A minibinder for vibriobactin-specific isochorismatase

Our target is vibriobactin-specific isochorismatase from Rhodobacterales, or possibly one domain of it. The site is mostly helical, a patch of methionine, leucine, valine and tyrosine side chains bordered by acidic residues.

Here is the target sequence: MTGQLTLEIMRRDIAEALRMPPEEIADDNHLGDLGLDSVALMQLLMRWEELQPSIEPAHLYEAETLAEWWAIVQAGRA

And here is the starting binder, 82 residues long: MSGAEELAEILWKLLKEIAKKIMKNPNEDGIELIIEVLKILDELEKEIGEDDSPDAREIKRFIKFMRDFFREMLERIKKFLQ

Backbone model:
């Protein structure tokens, strides 16, 4: 099944990890400043890799915003 | 794929499985395993620490990320078992 990773799935998962409504996660918010710690980030990366094995989690860890993560995910699909 | 990207991918695959095992059953063995992982990460960083190439800088950043994760996980498990 191609239930692949989408920008809105990522926003929802980030919001859940931060205990915030998804609409409060802007694409350019600095997620570390919102409180996303390394354990939460690692867990998100593992979950997203399961949903879409083609992502490259080793490239996502440096990104600081949802927009940056989404751009890397889209580039990996090419 | 650069050597740094290949190494980071190998480390990711290995270390995520270790992390999953530890988080599934947090205990004293998990604490010992984290400490061993942290030692290995420090040794890897020392092995490339004199190299200032773009590849070396990239893998050092990845090593720092993994170290931060395992240190934080260690503190959480210690607090849980306290």
């Amino acid at each position: 099944m191609t239930g692949q990773l989408t920008l809105e799935i990522m926003r929802r998962d980030i919001a859940e990890a931060l205990r915030m409504p998804p609409e409060e996660i802007a694409d350019d918010n600095h997620l570390g400043d919102l409180g996303l710690d390394s354990v939460a980030l690692m867990q998100l990366l593992m979950r997203w890799e399961e949903l879409q094995p083609s992502i490259e989690p080793a490239h996502l860890y440096e990104a600081e915003t949802l927009a940056e993560w989404w751009a890397i995910v889209q580039a990996g699909r090419a | 794929m650069s050597g740094a990207e290949e190494l980071a991918e190998i480390l990711w695959k290995l270390l995520k499985e270790i992390a999953k095992k530890i988080m599934k059953n947090p205990n004293e063995d998990g604490i010992e395993l984290i400490i061993e992982v942290l030692k290995i990460l420090d040794e890897l960083e020392k092995e490339i620490g004199e190299d200032d190439s773009p590849d070396a800088r990239e893998i050092k950043r990845f090593i720092k990320f993994m170290r931060d994760f395992f240190r934080e996980m260690l503190e959480r498990i210690k607090k849980f078992l306290q």

Binder helix 1 lies against target Met42, Leu45, Met46 and Glu49. Binder helix 3 stretches from target Tyr61 and Glu62 across to Asp37, Ser38 and Val39. Every structure and every statement about binding here comes from computation, with no experiment behind it. Each mutant is made from the current lead and compared with it, beginning with the starting design.

Mutant 1 is I10R+E17A+F69V. Binder Ile10 and Glu17, in helix 1, have no lasting contact with the target, while Phe69, in helix 3, rests on target Ser38, Val39 and Met42. Predicted affinity is essentially unchanged, so we keep the starting design. Val69 still meets target Ser38 and Met42, and binder Ala19 now touches Met42 too. Arg10 and Ala17 stay out of the interface. A smaller hydrophobic residue seems acceptable at 69.

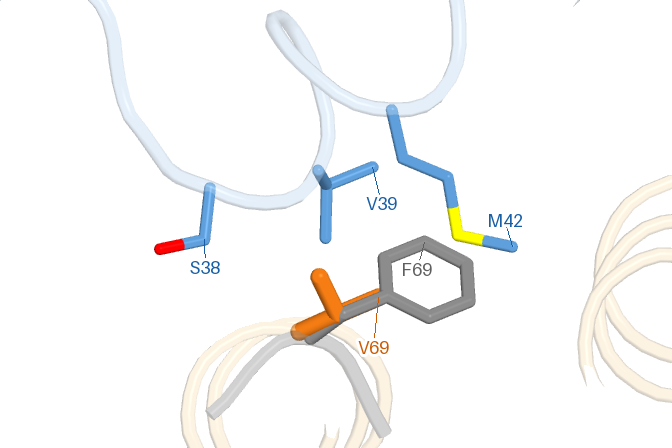
F69V beside target Ser38, Val39 and Met42, with the old side chain in gray, the new one in orange and target residues in blue. Only one of the repeated predictions is pictured each time, with dashes for its possible hydrogen bonds; a bond that most other predictions lack is treated as absent in the text.

Mutant 2 is K16I+F65D+F69L. Binder Lys16 touches target Met46 and pairs with Glu49, Phe65 sits against target Leu41, Met42 and Tyr61, and Phe69 covers the neighboring patch. Predicted affinity decreases sharply, and no reliable bound arrangement emerges. Burying aspartate among hydrophobic groups is probably costly, as is losing a salt bridge, but we cannot separate the effects.

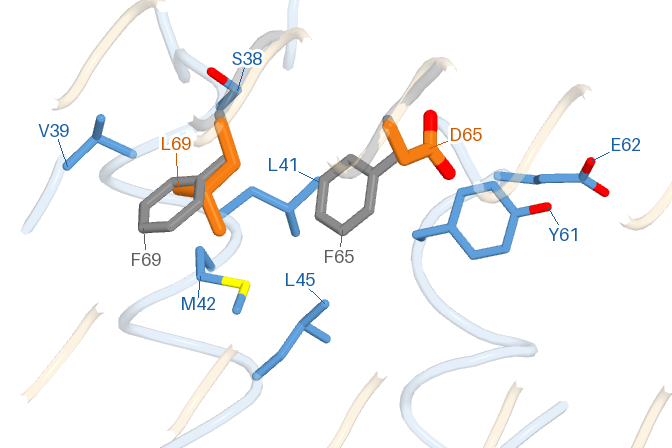
F69L and F65D, overlaid on the earlier design's pose, near target Val39, Leu41, Met42 and Tyr61.

Mutant 3 is W12K+E72R+R76Y. Binder Trp12, in helix 1, spreads over target Met42, Leu45, Met46 and Pro57 and hydrogen-bonds to Glu49. In helix 3, Glu72 hydrogen-bonds to target Ser38, and Arg76 forms a salt bridge with target Asp37. This mutant ranks far lower. Its placement is uncertain, plausibly because lysine cannot replace a broad aromatic face and tyrosine cannot supply arginine's charge.

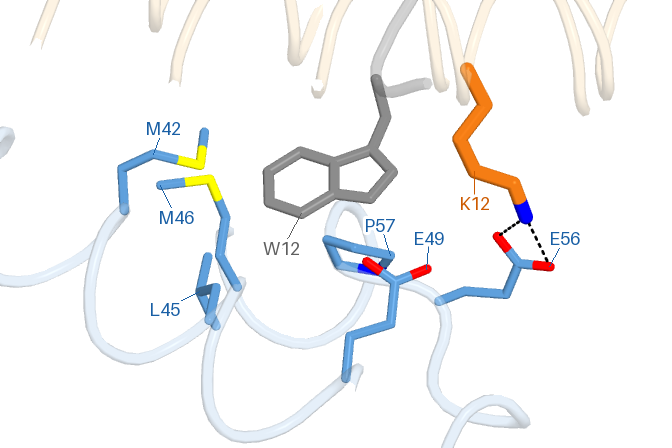
W12K with target Met42, Leu45, Met46, Glu49 and Pro57.

Mutant 4 is A8S+F65L+F69E. Binder Ala8, in helix 1, only grazes target Ala58, whereas both phenylalanines press on target Met42 and its neighbors. We see a large decrease in predicted affinity, with no dependable complex to inspect. One likely problem is the glutamate, which brings a charge to a largely nonpolar surface.

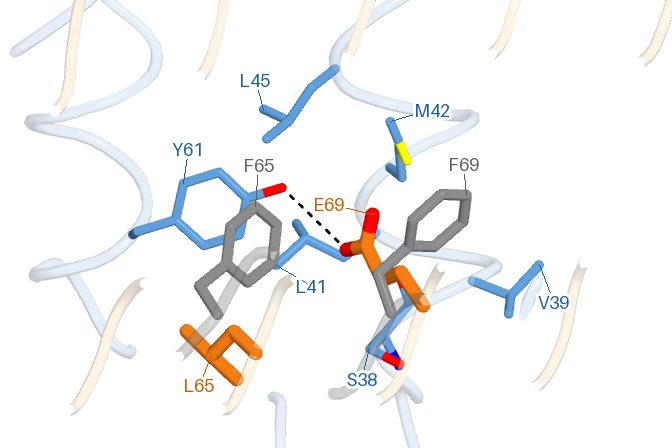
F69E and F65L facing target Val39, Leu41, Met42 and Tyr61.

Mutant 5 is A8I+W12F+E72Y. Binder Ala8 is at the edge by target Ala58, Trp12 covers the target's two methionines, and Glu72 lies against target Asp37 and Val39. The design ranks much lower and cannot be placed with confidence. Phenylalanine is smaller than tryptophan and lacks its hydrogen-bond donor, which may matter, though added bulk at 8 or 72 could too.

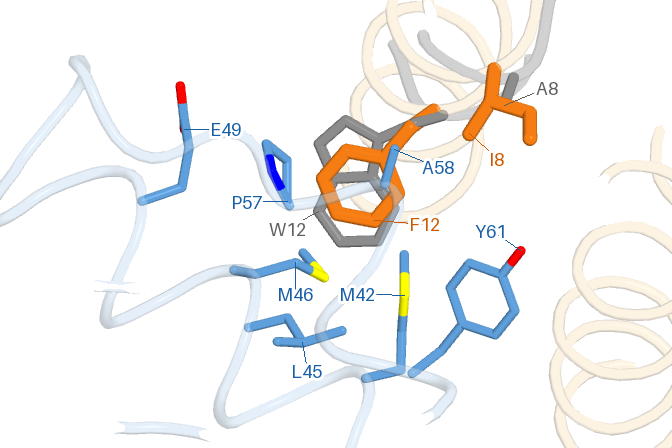
W12F and A8I near target Met42, Met46, Glu49 and Ala58.

Mutant 6 is R57E, reversing the charge of a binder helix 3 residue that has no regular partner on the target. The ranking hardly moves, and the current lead stays. Glu57 finds no partner either, which probably explains the indifference.

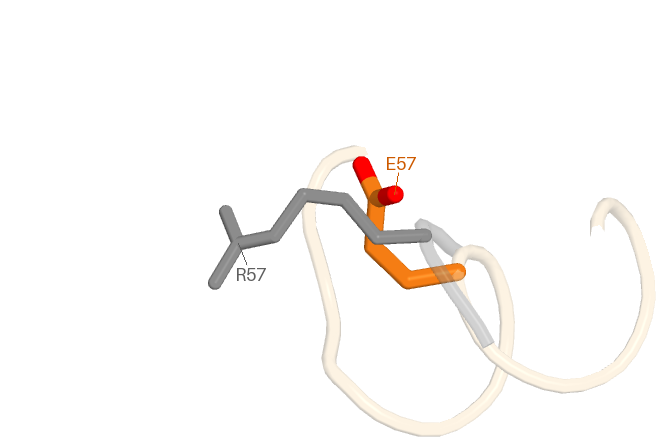
R57E, with no target residue near enough to draw.

Mutant 7 is F65Y, adding a hydroxyl to the binder ring that contacts target Leu41, Met42 and Tyr61. Predicted affinity decreases. Tyr65 keeps Leu41 and Tyr61 but loses Met42. Binder Arg61 gains contact with target Tyr61, while binder Phe62 loses its backbone hydrogen bond to that residue. Making room for the hydroxyl may disturb the local fit.

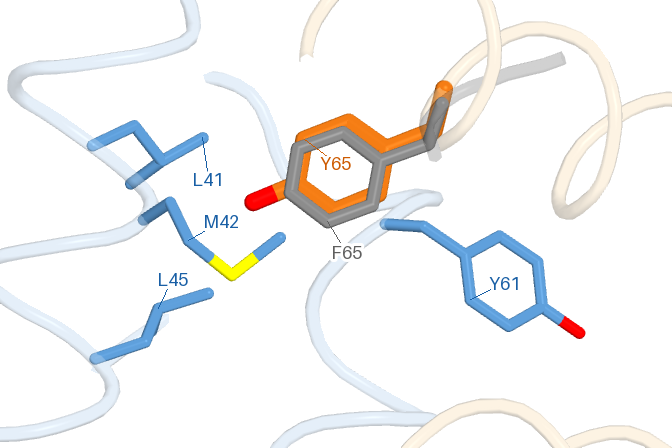
F65Y among target Leu41, Met42, Leu45 and Tyr61.

Mutant 8 is N27D, at a binder loop position outside the interface. Predicted affinity stays about level, and the substitution is not kept. Asp27 also stays clear of the target. Binder Glu9 comes near the like-charged target Glu56, apparently at little cost.

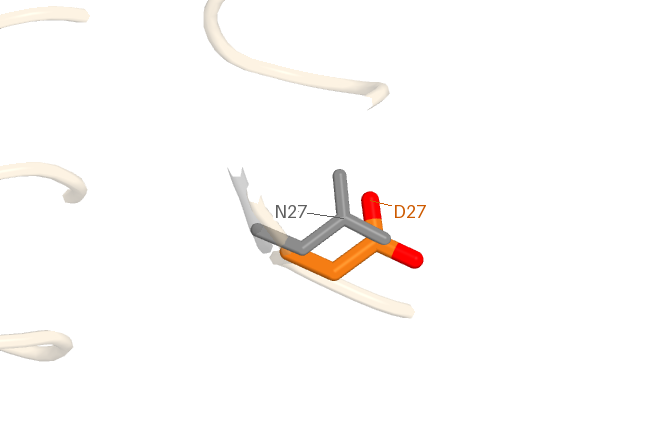
N27D, with no target residue within drawing range.

Mutant 9 is M66V. Binder Met66, in helix 3, leans on target Met42. With this substitution alone, predicted affinity decreases steeply, and the model finds no convincing way to dock. Valine is short, branched near the backbone and less suited to a helix, so it may fail to reach Met42 or may unsettle the binder's own packing.

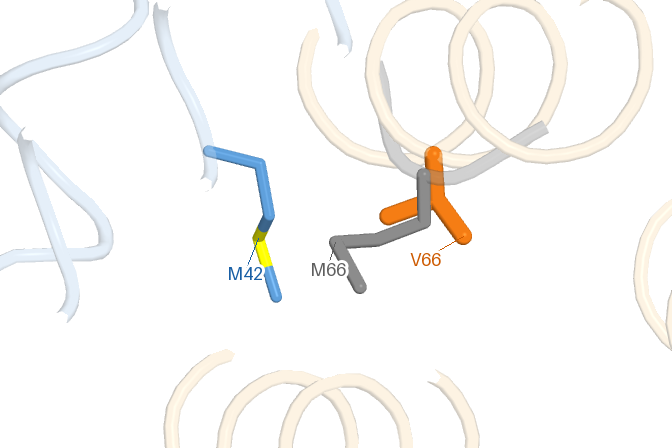
M66V opposite target Met42.

Mutant 10 is F62Q. Binder Phe62 lies against target Ala58 and Tyr61 and makes a backbone hydrogen bond with the latter. The mutant ranks far lower, leaving no trustworthy contacts to examine. Glutamine has the same backbone atoms, so the likely loss is the hydrophobic ring that seats this part of helix 3.

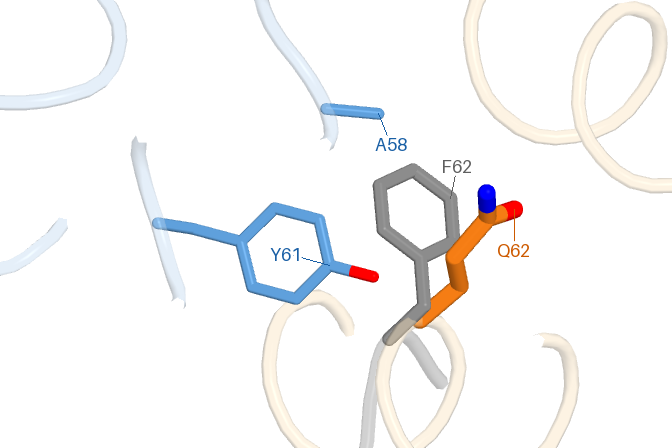
F62Q next to target Ala58 and Tyr61.

Mutant 11 is A8V+R61Y+F65V. Binder Ala8 brushes target Ala58, binder Arg61 forms a salt bridge with target Glu62, and Phe65 spans target Leu41, Met42 and Tyr61. Here predicted affinity decreases. Val8 meets Ala58 more fully, and the binder's new tyrosine touches target Tyr61 and Glu62 without the charge pairing. Val65 reaches only target Tyr61, and binder Phe62 loses both its Ala58 contact and its backbone hydrogen bond. The new packing apparently cannot repay these losses.

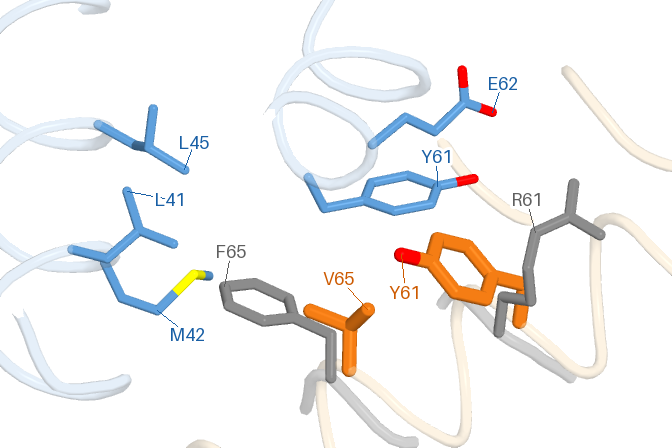
F65V and R61Y with target Leu41, Met42, Tyr61 and Glu62.

Mutant 12 is F65M, exchanging the binder ring on target Leu41, Met42 and Tyr61 for a flexible hydrophobic chain. It ranks lower. Met65 retains only Tyr61. Binder Glu58 now touches and hydrogen-bonds to that tyrosine, but binder Phe62 loses its backbone bond, and binder Glu9 approaches target Glu56. Shape seems to matter at 65 as well as hydrophobicity.

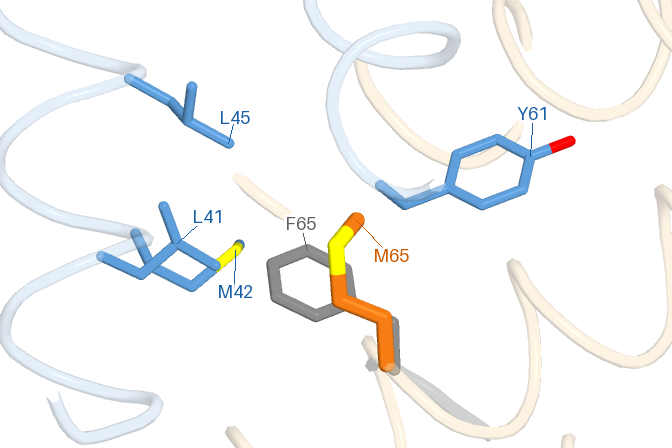
F65M beside target Leu41, Met42, Leu45 and Tyr61.

Mutant 13 is E5N+F69H+E72L. Binder Glu5, in helix 1, just reaches target His59. Phe69 covers target Ser38, Val39 and Met42, and Glu72 hydrogen-bonds to that serine. Predicted affinity decreases greatly, and the binding geometry is unresolved. Histidine may be too polar for this patch, and leucine has no side-chain hydrogen bond to offer, but neither is tested alone.

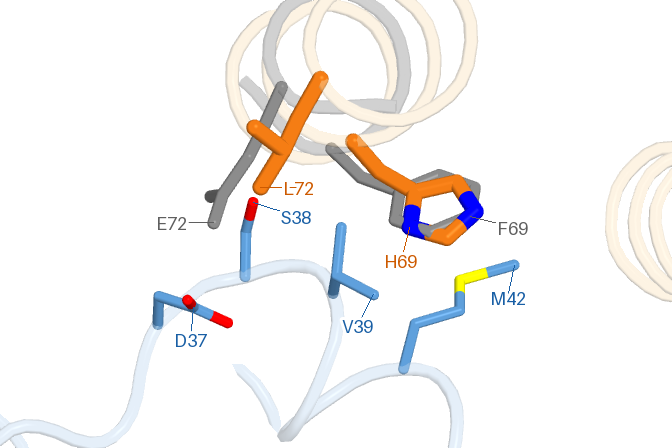
F69H and E72L near target Asp37, Ser38, Val39 and Met42.

Mutant 14 is F69V by itself, shrinking the binder side chain on target Ser38, Val39 and Met42. Predicted affinity increases, and this becomes the current lead. Val69 keeps those partners, while target Met42 gains binder Ala19 and loses binder Phe65. A compact nonpolar residue may let the helices settle more comfortably. The two extra substitutions in mutant 1 seem to have offset this gain, though the contacts do not make clear how.

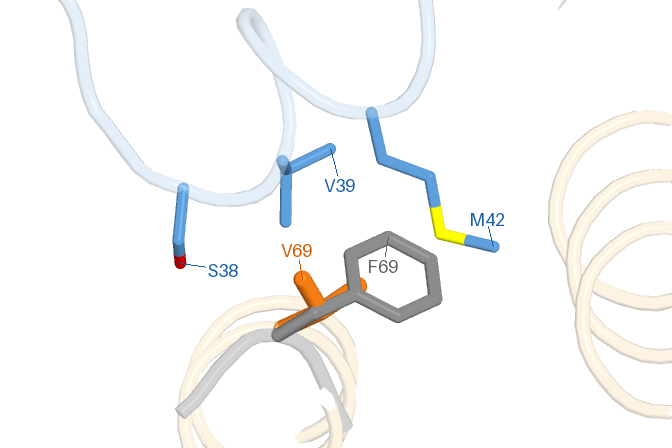
F69V against target Ser38, Val39 and Met42.

Mutant 15 adds E72V to the Val69 design. Here binder Glu72 hydrogen-bonds to the backbone of target Ser38 and Val39, but sits close to the negative Asp37. The mutant ranks about the same and is set aside. Val72 touches Val39, while target Ser38 gains contact with binder Phe65 and a backbone hydrogen bond with Val69. Relief from repulsion may roughly balance the loss of glutamate's hydrogen bonds.

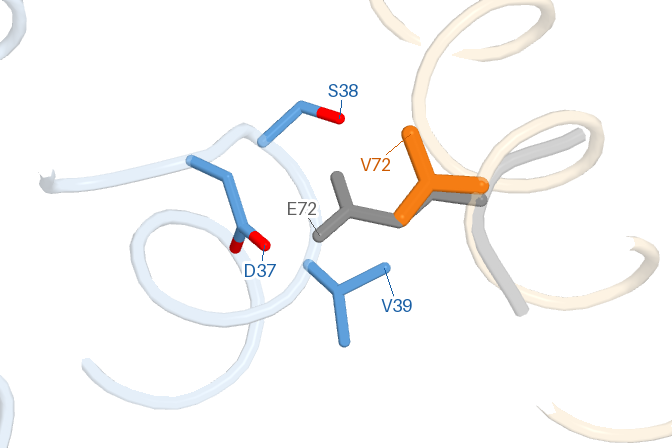
E72V by target Asp37, Ser38 and Val39.

Mutant 16 is M1S+K20R+E72N. Binder Met1, at the chain's tip, does not engage the target. In the current lead, helix 1 residue Lys20 touches only target Met46, and Glu72 remains beside target Asp37. The mutant ranks higher, and we carry all three substitutions forward. Ser1 stays free, Arg20 keeps Met46 and adds a salt bridge to target Glu50, and Asn72 hydrogen-bonds to target Ser38. The extra Ser38 contacts of mutant 15 also return. Asparagine plausibly preserves hydrogen bonding without repulsion, and arginine offers longer reach, but we cannot apportion the credit.

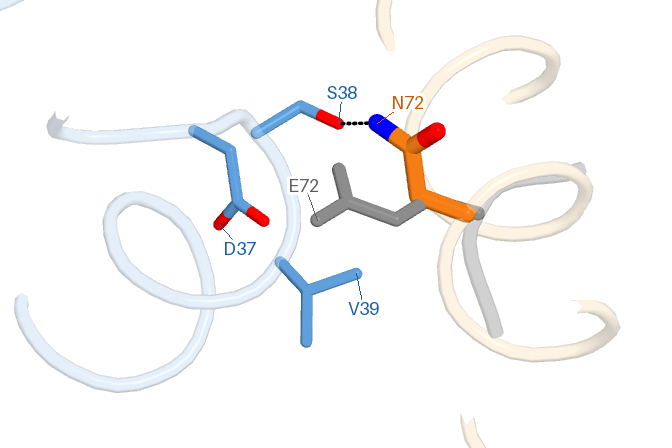
E72N alongside target Asp37, Ser38 and Val39.

Mutant 17 is W12S+K16H+F62W. Binder Trp12 and Lys16 both engage target Met46 and Glu49, and Phe62 rests on target Ala58 and Tyr61. The decrease in predicted affinity is large, and no well-defined complex forms in the model. Serine removes most of the side chain at 12, histidine is usually uncharged, and tryptophan may crowd position 62. Any of these could contribute.

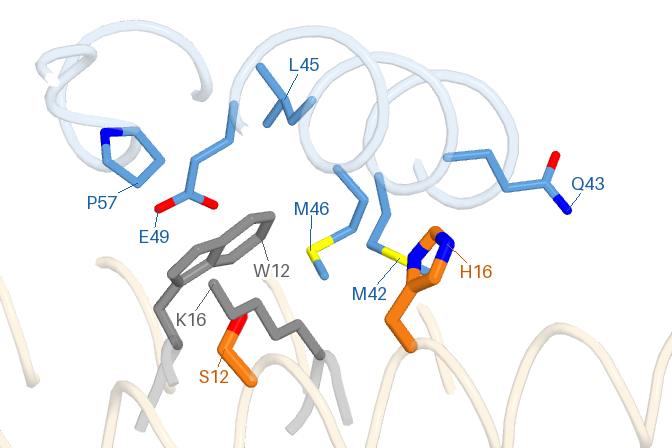
W12S and K16H facing target Met42, Leu45, Met46 and Glu49.

Mutant 18 is R20L+M23Y+M66L. Binder Arg20 contacts target Met46 and Glu50, Met23 in helix 1 touches target Gln43, and Met66 meets target Met42. It ranks lower than the current lead. Leu20 keeps Met46 without the salt bridge, Tyr23 spreads across target Val39, Gln43 and Met46, and Leu66 scarcely reaches Met42. Binder Val69 also loses its backbone bond with target Ser38. The tyrosine's wider footprint seems insufficient to compensate.

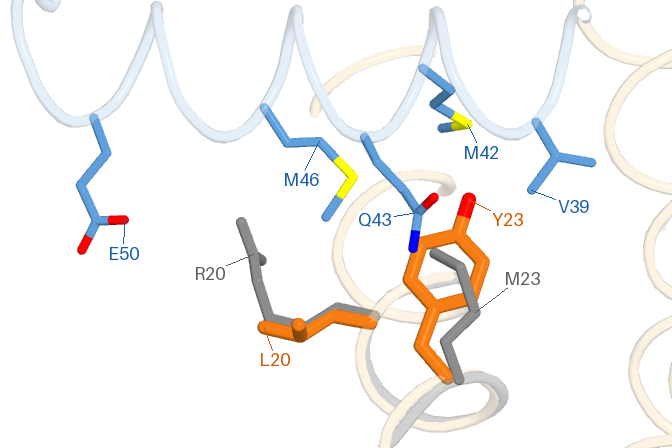
M23Y and R20L near target Val39, Gln43, Met46 and Glu50.

The best design overall is therefore mutant 16, carrying M1S+K20R+F69V+E72N. It ranks far higher than the start, and its interface is predicted with confidence.

Its sequence is: SSGAEELAEILWKLLKEIARKIMKNPNEDGIELIIEVLKILDELEKEIGEDDSPDAREIKRFIKFMRDVFRNMLERIKKFLQ

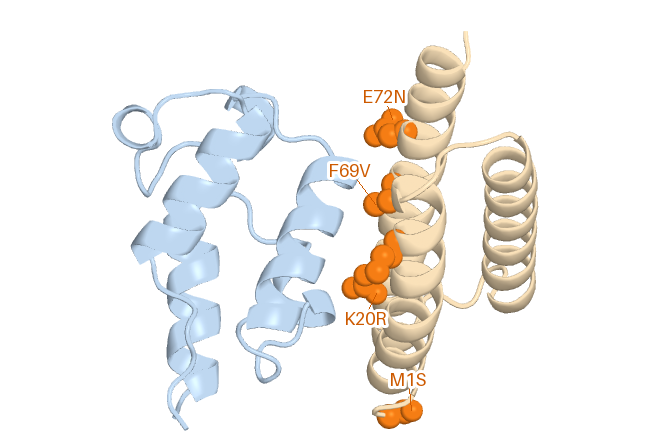
The whole final complex, with the target in pale blue, the binder in pale orange and side chains that differ from the start as orange spheres.

So what does this target want from a binder? The predictions favor a closely fitted hydrophobic center. Binder Trp12 covers target Met42, Leu45, Met46 and Pro57 and hydrogen-bonds to Glu49, although it is only ever replaced alongside other residues. Single substitutions give firmer support for binder Phe62 against target Ala58 and Tyr61, Phe65 against target Leu41 and Tyr61, and the long Met66 against target Met42. At binder position 69, compact valine is preferred to phenylalanine.

Around that center, the favored design answers the acidic rim with positive charges: binder Lys16, Arg20, Arg61 and Arg76 pair with target Glu49, Glu50, Glu62 and Asp37, respectively. Binder Asp68 and a neutral Asn72 hydrogen-bond to target Ser38. The predictions argue against polar or charged replacements in the hydrophobic center, against shortening Met66, and against even modest reshaping of Phe65. They also suggest caution about giving up a salt bridge on the rim for extra packing.